A proline in a loop, flanked by an aspartate and a threonine and with leucines close by, marked the binding site on this HIT family protein from Devosia. A binder of 64 residues was mutated against it, and each variant was compared with the baseline, the best design up to that point. All structures and binding effects described here were computed, and none was measured.

Target sequence: MTEPGCRFCRANGLLSDSVILETRHFYLLPSLDPTLQRAGMIVPHRHSENPFEMTPEEWADFGPALAASREHFAALEPDGYTLGWNVGAVGGQNVFHTHLHIIPRFAGEPLEGKGIRYAFKQQRVGT

Starting binder sequence: DREERLYRFRLIVKVARHELDEEDRRRVEDLYSRIKAAADAGDDARFEELSDEWVALIYRIMRF

Modelled complex:
């Protein structure tokens, strides 16, 4: 399925010159968010809005796609990764085509040791 | 890395040309041109200043 005007639908080809690598069902794209240094997005070719809608065939190809993407980033010698889908507007999703953020992490970076729960830990509940 | 940052700025310009109205597209393209010029001139302070303006602009008018 392809959504007209969607920047991430592979068939629309908007970002074809920027595709880093491609598997049967996914492609790796540099992150567009300027605050995510050296990060990428693993994106299914087909338009779905969240990973719960991915097909068994897509899931079967996901392991290979993730492994290839990690190999691409290995040249940066990251000390770790943060991987995450934001699902739905409430979950922080702003573009409604499924995409997994793959964010290499490095010792010494400003947010070293802070994972996806960090923002929630900073909140005060019930005050 | 300045070259990686410029590459990512160009990706945003490409998306802007597709998604934004003419006024906002011009703002993004103009700011990119100024960032590129600062980079070509080796003006690091100007490059960083314009990059901060870039982030503020694109978060206001685009979705990520």

In the starting model, the binder's first helix lay against target Leu14, Leu15, Pro30 and Leu32. Its third helix covered the proline, target Pro34, and its C-terminal tail reached target Arg7 and Asn94. Mutation names always refer to the binder.

Once p.Tyr7Phe, p.His18Ser and p.Val55Leu were in the sequence, predicted affinity was far lower. Binder Tyr7 had only grazed target Asp17, Ser18 and Pro30. Binder His18 had hydrogen-bonded to the backbone of target Gly5 and rested on Leu14, while binder Val55 had sat against target Pro34. The variant could not be placed reliably on the target, so the loss could not be traced to any one mutation.

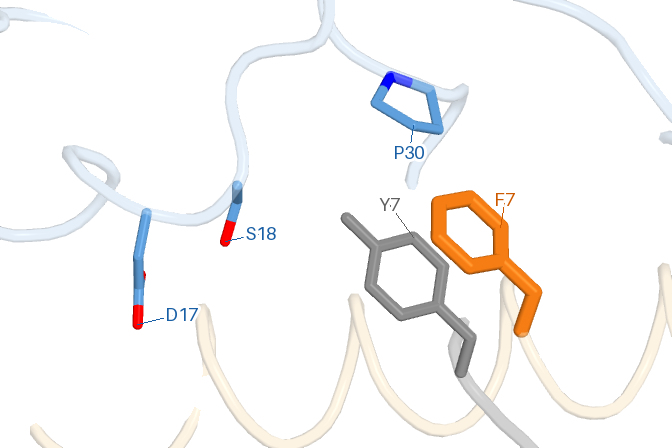
Binder p.Tyr7Phe beside target Asp17, Ser18 and Pro30, with the old side chain in gray, the new one in orange and target residues in blue. Only one of the repeated predictions is pictured each time, with dashes for its possible hydrogen bonds; the text counts only contacts that most of the models share.

As long as p.Arg8Glu and p.Met62Asp were included, the binder was predicted to fall far short of the baseline. Binder Arg8 had lain against target Pro30 and donated hydrogen bonds to the backbone of Ser31 and Ala39, whereas binder Met62 had no lasting contact. No dependable complex emerged. Glutamate cannot donate to backbone carbonyls, a plausible cause, although the new aspartate may also have mattered.

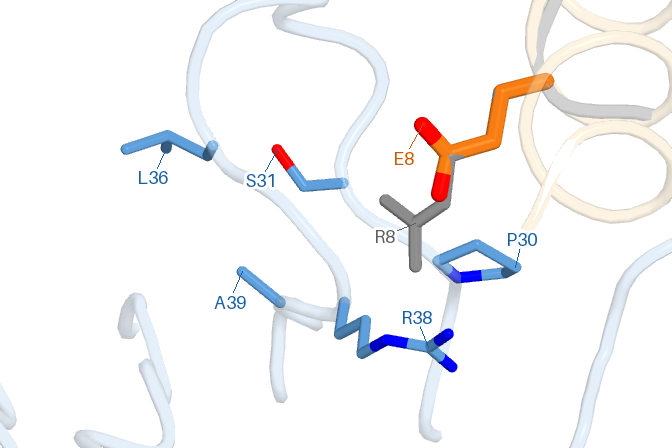
Binder p.Arg8Glu, overlaid on the baseline pose, near target Pro30, Ser31 and Ala39.

Introduced together, p.Arg8Lys and p.Arg63Tyr gave a severely compromised predicted affinity. Binder Arg63 had touched target Asn94 and hydrogen-bonded to its backbone, while its own backbone bonded to target Arg7. Lysine kept the charge at binder position 8, but tyrosine put a neutral ring in place of a flexible, charged donor. With the binding mode uncertain, their effects could not be separated.

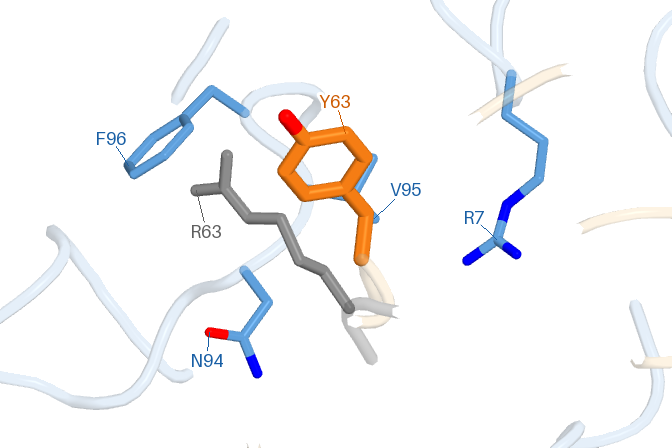
Binder p.Arg63Tyr near target Arg7, Asn94, Val95 and Phe96.

With p.Arg8Lys, p.Glu19Lys and p.Val55Tyr in place, predicted affinity dropped sharply. Binder Glu19 had formed a salt bridge with target Arg7, and a lysine there would face a like charge. Tyrosine might also have crowded target Pro34, where the small binder Val55 had fitted. Both explanations remained inferences, since the model found no convincing arrangement.

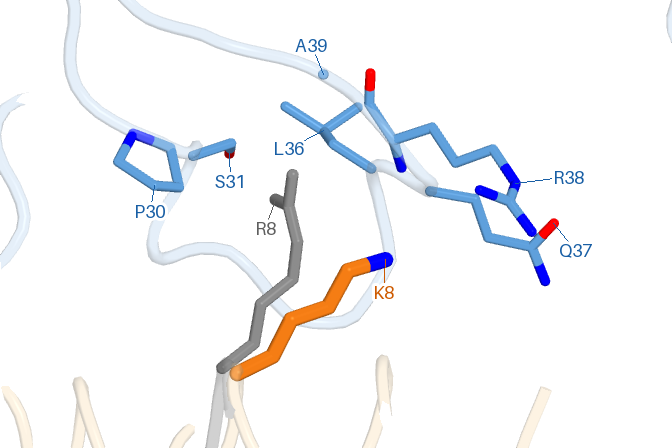
Binder p.Arg8Lys, superimposed on the baseline pose, near target Pro30, Ser31 and Leu36 to Ala39.

While it carried p.Arg8Glu and p.Phe64Gln, the binder was expected to underperform the baseline badly. Binder Phe64 had leaned on target Leu32 and Asp33, with a hydrogen bond from its backbone to Asn94. The variant traded this nonpolar ring for a polar amide and again reversed the charge at binder position 8. Either could explain why no clear complex formed in the model.

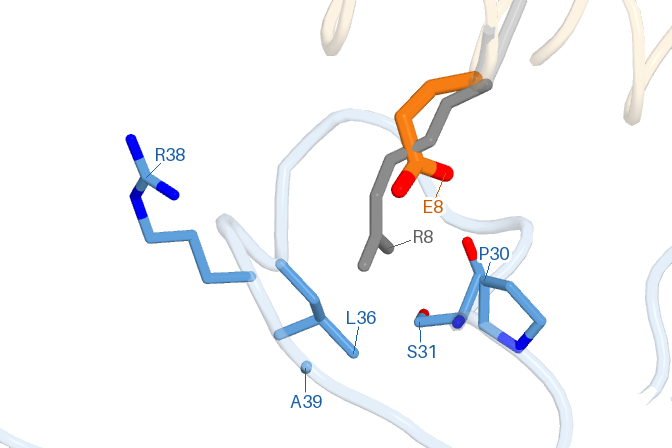
Binder p.Arg8Glu, laid onto the baseline pose, with target Pro30, Ser31, Leu36, Arg38 and Ala39.

The combination of p.Arg8Val, p.Arg63Gln and p.Phe64Tyr left predicted affinity heavily compromised. Valine could not replace the hydrogen bonds of binder Arg8, glutamine shortened the side chain facing target Asn94, and tyrosine added a hydroxyl to the ring beside target Leu32. The variant's placement was unreliable, and no single cause stood out.

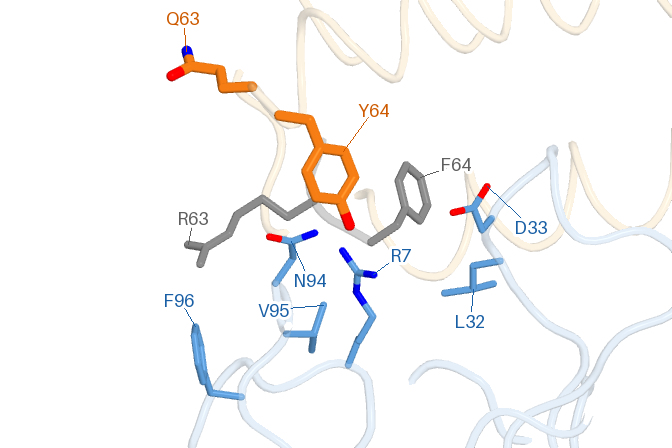
Binder p.Phe64Tyr and p.Arg63Gln, overlaid on the baseline pose, near target Arg7, Leu32, Asp33 and Asn94.

Once p.Arg8Lys alone was in the sequence, predicted affinity was essentially unchanged. The lysine bonded to the backbone of target Ser31, Asp33 and Leu36 and lay against Leu32, although binder Ile12 lost its own contact with that leucine. A long, positive donor thus seemed sufficient for this loop. The earlier losses involving p.Arg8Lys probably arose from the accompanying mutations or the combinations. The baseline kept arginine.

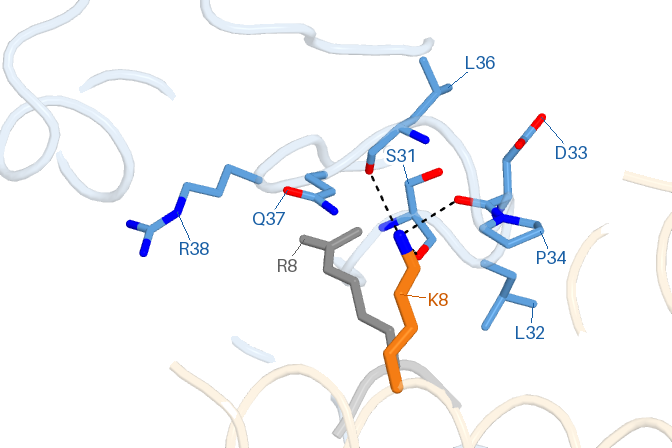
Binder p.Arg8Lys beside target Ser31, Leu32, Asp33 and Leu36.

With p.Asp1Lys and p.Glu19Tyr included, the binder was predicted to trail the baseline by a wide margin. Binder Asp1 had made no stable contact, so suspicion fell on the removal of the salt bridge between binder Glu19 and target Arg7. As with p.Glu19Lys, however, the mutation was not isolated and no trustworthy complex was obtained.

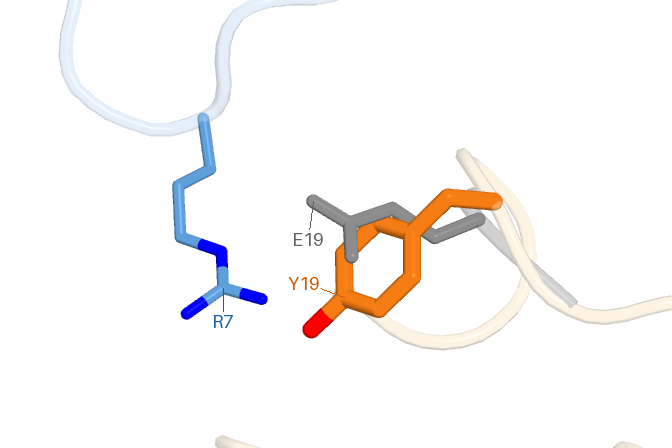
Binder p.Glu19Tyr, superimposed on the baseline pose, opposite target Arg7.

Introduced by itself, p.His18Ser conserved the predicted affinity and was not retained. The serine still touched target Leu14 but lacked the histidine's hydrogen bond to target Gly5, which therefore appeared dispensable. In hindsight, the first variant's loss pointed toward p.Tyr7Phe, p.Val55Leu or the mutations acting together.

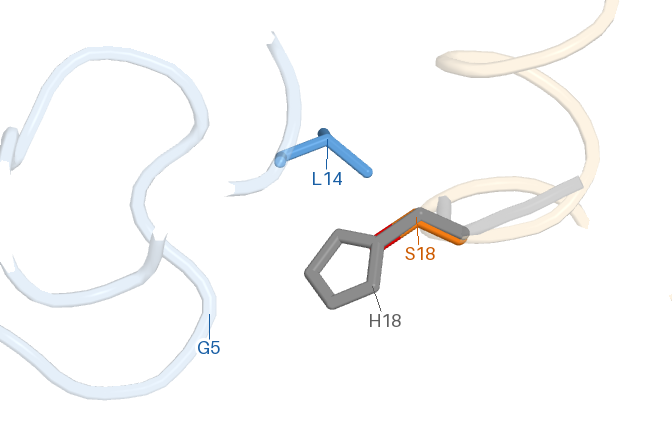
Binder p.His18Ser near target Gly5 and Leu14.

Once p.Met62Phe and p.Phe64Met were present, predicted affinity was much lower. A ring entered binder position 62, which had no persistent target contact, and a flexible chain replaced the ring against target Leu32 and Asp33. Both positions stayed hydrophobic, so shape may have mattered, but the model gave no reliable complex to inspect.

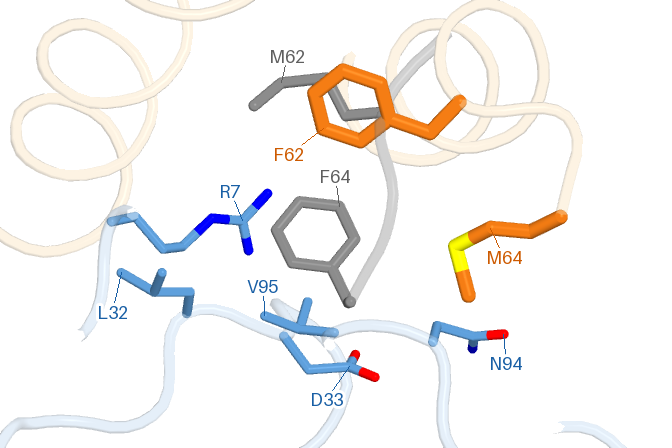
Binder p.Phe64Met and p.Met62Phe, laid onto the baseline pose, near target Arg7, Leu32, Asp33 and Asn94.

As long as it held p.Val15Asp and p.Phe64Ala, the binder was expected to bind far more weakly than the baseline. Binder Val15 had brushed target Arg7, Leu14, Leu15 and Leu32. Aspartate would put a charge among those leucines, while alanine would remove most of the tail's cover over target Leu32. Either might account for the variant's uncertain placement.

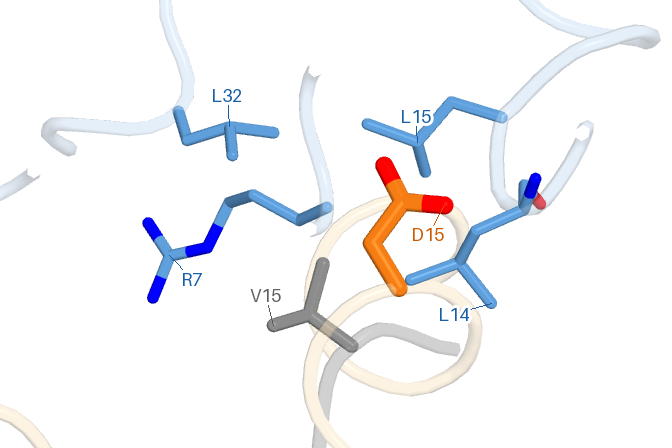
Binder p.Val15Asp, overlaid on the baseline pose, among target Arg7, Leu14, Leu15 and Leu32.

Introduced into the binder, p.Phe64Ile improved the predicted affinity, and this variant became the baseline. Isoleucine kept the contacts with target Leu32 and Asp33 but not the backbone hydrogen bond to Asn94. Elsewhere, binder Arg5 came to rest on target Gln37. An aromatic ring was evidently not required, and a compact, branched side chain may have seated the binder better. Glutamine, tyrosine, methionine and alanine had appeared here only alongside other mutations, so their individual effects remained unknown.

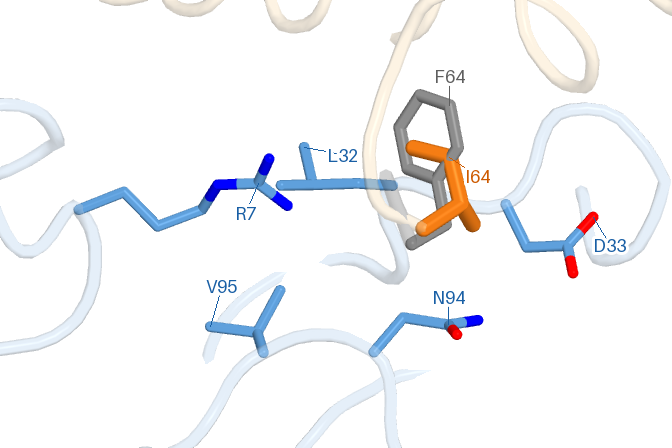
Binder p.Phe64Ile near target Arg7, Leu32, Asp33, Asn94 and Val95.

Once p.Phe9Tyr, p.His18Arg and p.Asp21Glu were added, predicted affinity was higher, and all three were carried forward. Binder Tyr9 lightly touched target Pro34 and Gln37, where the phenylalanine had made no regular contact. Binder Arg18 stayed on target Leu14 without bonding to Gly5, much as serine had, and binder position 21 remained free of the target. These small changes neither explained the gain nor singled out a mutation.

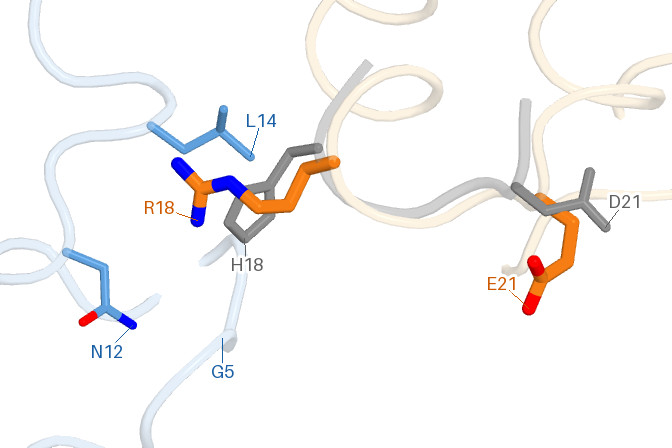
Binder p.His18Arg and p.Asp21Glu with target Gly5, Asn12 and Leu14.

With p.Ser51Ala and p.Ile61Val included, the binder was predicted to outbind the baseline, which it replaced. Neither position, both in the third helix, engaged the target before or after. Binder Arg5 gained a hydrogen bond to target Gln37, while binder Lys14 lost its salt bridge to target Asp17 and binder Trp54 left target Pro34. Alanine favors helices more than serine does, so an indirect effect through the fold was possible, though unproven.

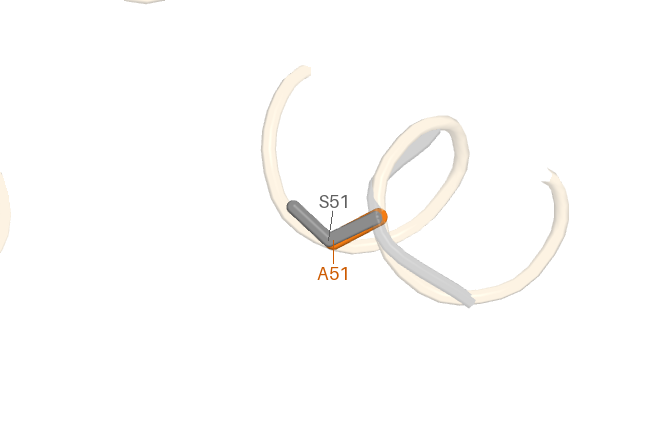
Binder p.Ser51Ala, with no target residue near enough to be drawn.

Introduced into this baseline, p.Tyr59Phe gave a conserved predicted affinity and was not adopted. Binder Tyr59 had covered target Asp33, Pro34 and Thr35 and hydrogen-bonded to the aspartate and threonine. Phenylalanine kept the packing without those bonds. The hydroxyl apparently added little, perhaps because these polar groups could bond to water instead.

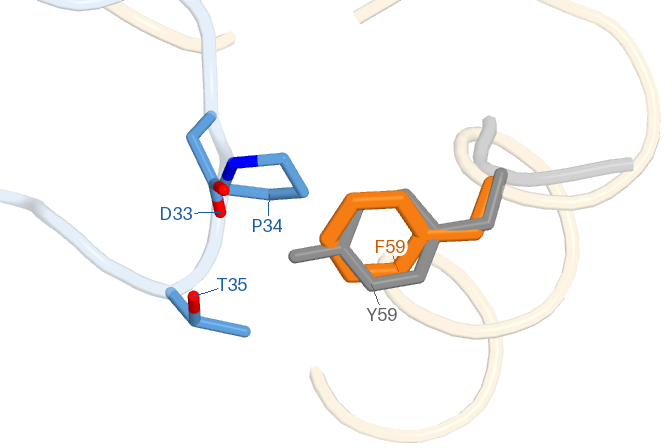
Binder p.Tyr59Phe against target Asp33, Pro34 and Thr35.

Once p.Asp52Ala was in the sequence, predicted affinity stayed about level, and the baseline was kept. Neither aspartate nor alanine at this position in the binder's third helix held a contact with the target, consistent with its charge mattering little.

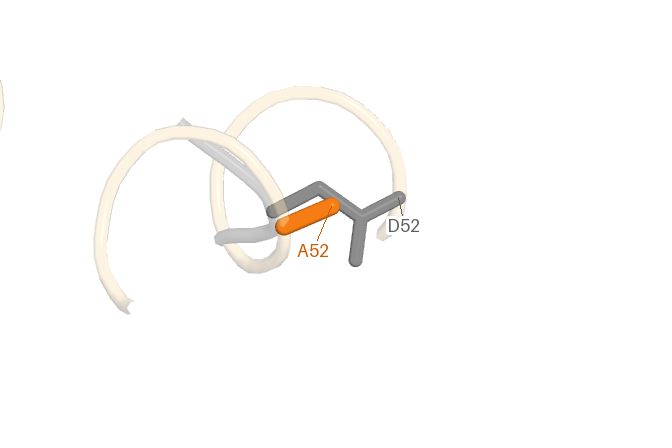
Binder p.Asp52Ala, with no target residue close enough to appear.

The best design overall carried p.Phe9Tyr, p.His18Arg, p.Asp21Glu, p.Ser51Ala, p.Ile61Val and p.Phe64Ile. It was predicted to bind far better than the starting design, and its interface was modelled with confidence.

Final binder sequence: DREERLYRYRLIVKVARRELEEEDRRRVEDLYSRIKAAADAGDDARFEELADEWVALIYRVMRI

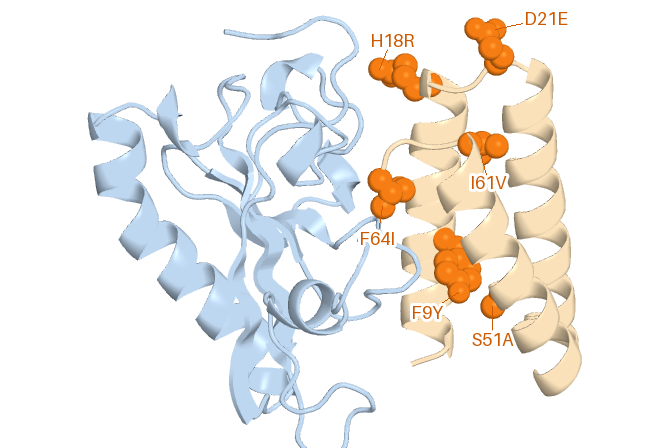
The whole final complex, with the target in pale blue, the binder in pale orange and side chains that differ from the start as orange spheres.

Taken together, the predictions favored a binder that covered the target loop from Pro30 to Ala39 with nonpolar side chains and offered hydrogen bonds to its backbone. Binder position 8 suited a long, positive donor, either arginine or lysine, and binder Arg5 added a bond to target Gln37. Binder Leu11 and Ile12 covered target Leu32, where isoleucine at binder position 64 was preferred over phenylalanine. Around target Pro34 lay binder Val55, Ile58 and an aromatic ring at position 59, with or without its hydroxyl. At the other side of the site, the best design kept binder Glu19 paired with target Arg7, and binder Arg63 bonded to target Asn94 despite sitting near the like charge of Arg7. Binder positions 18 and 52 tolerated change.

The predictions argued against an acidic or short nonpolar residue at binder position 8, a charge at 15, loss of the acid at 19, extra bulk at 55, replacement of Arg63, and a polar or very small residue at 64. Each of these appeared only in variants with several mutations, so they stood as cautions, with less support than the single substitutions.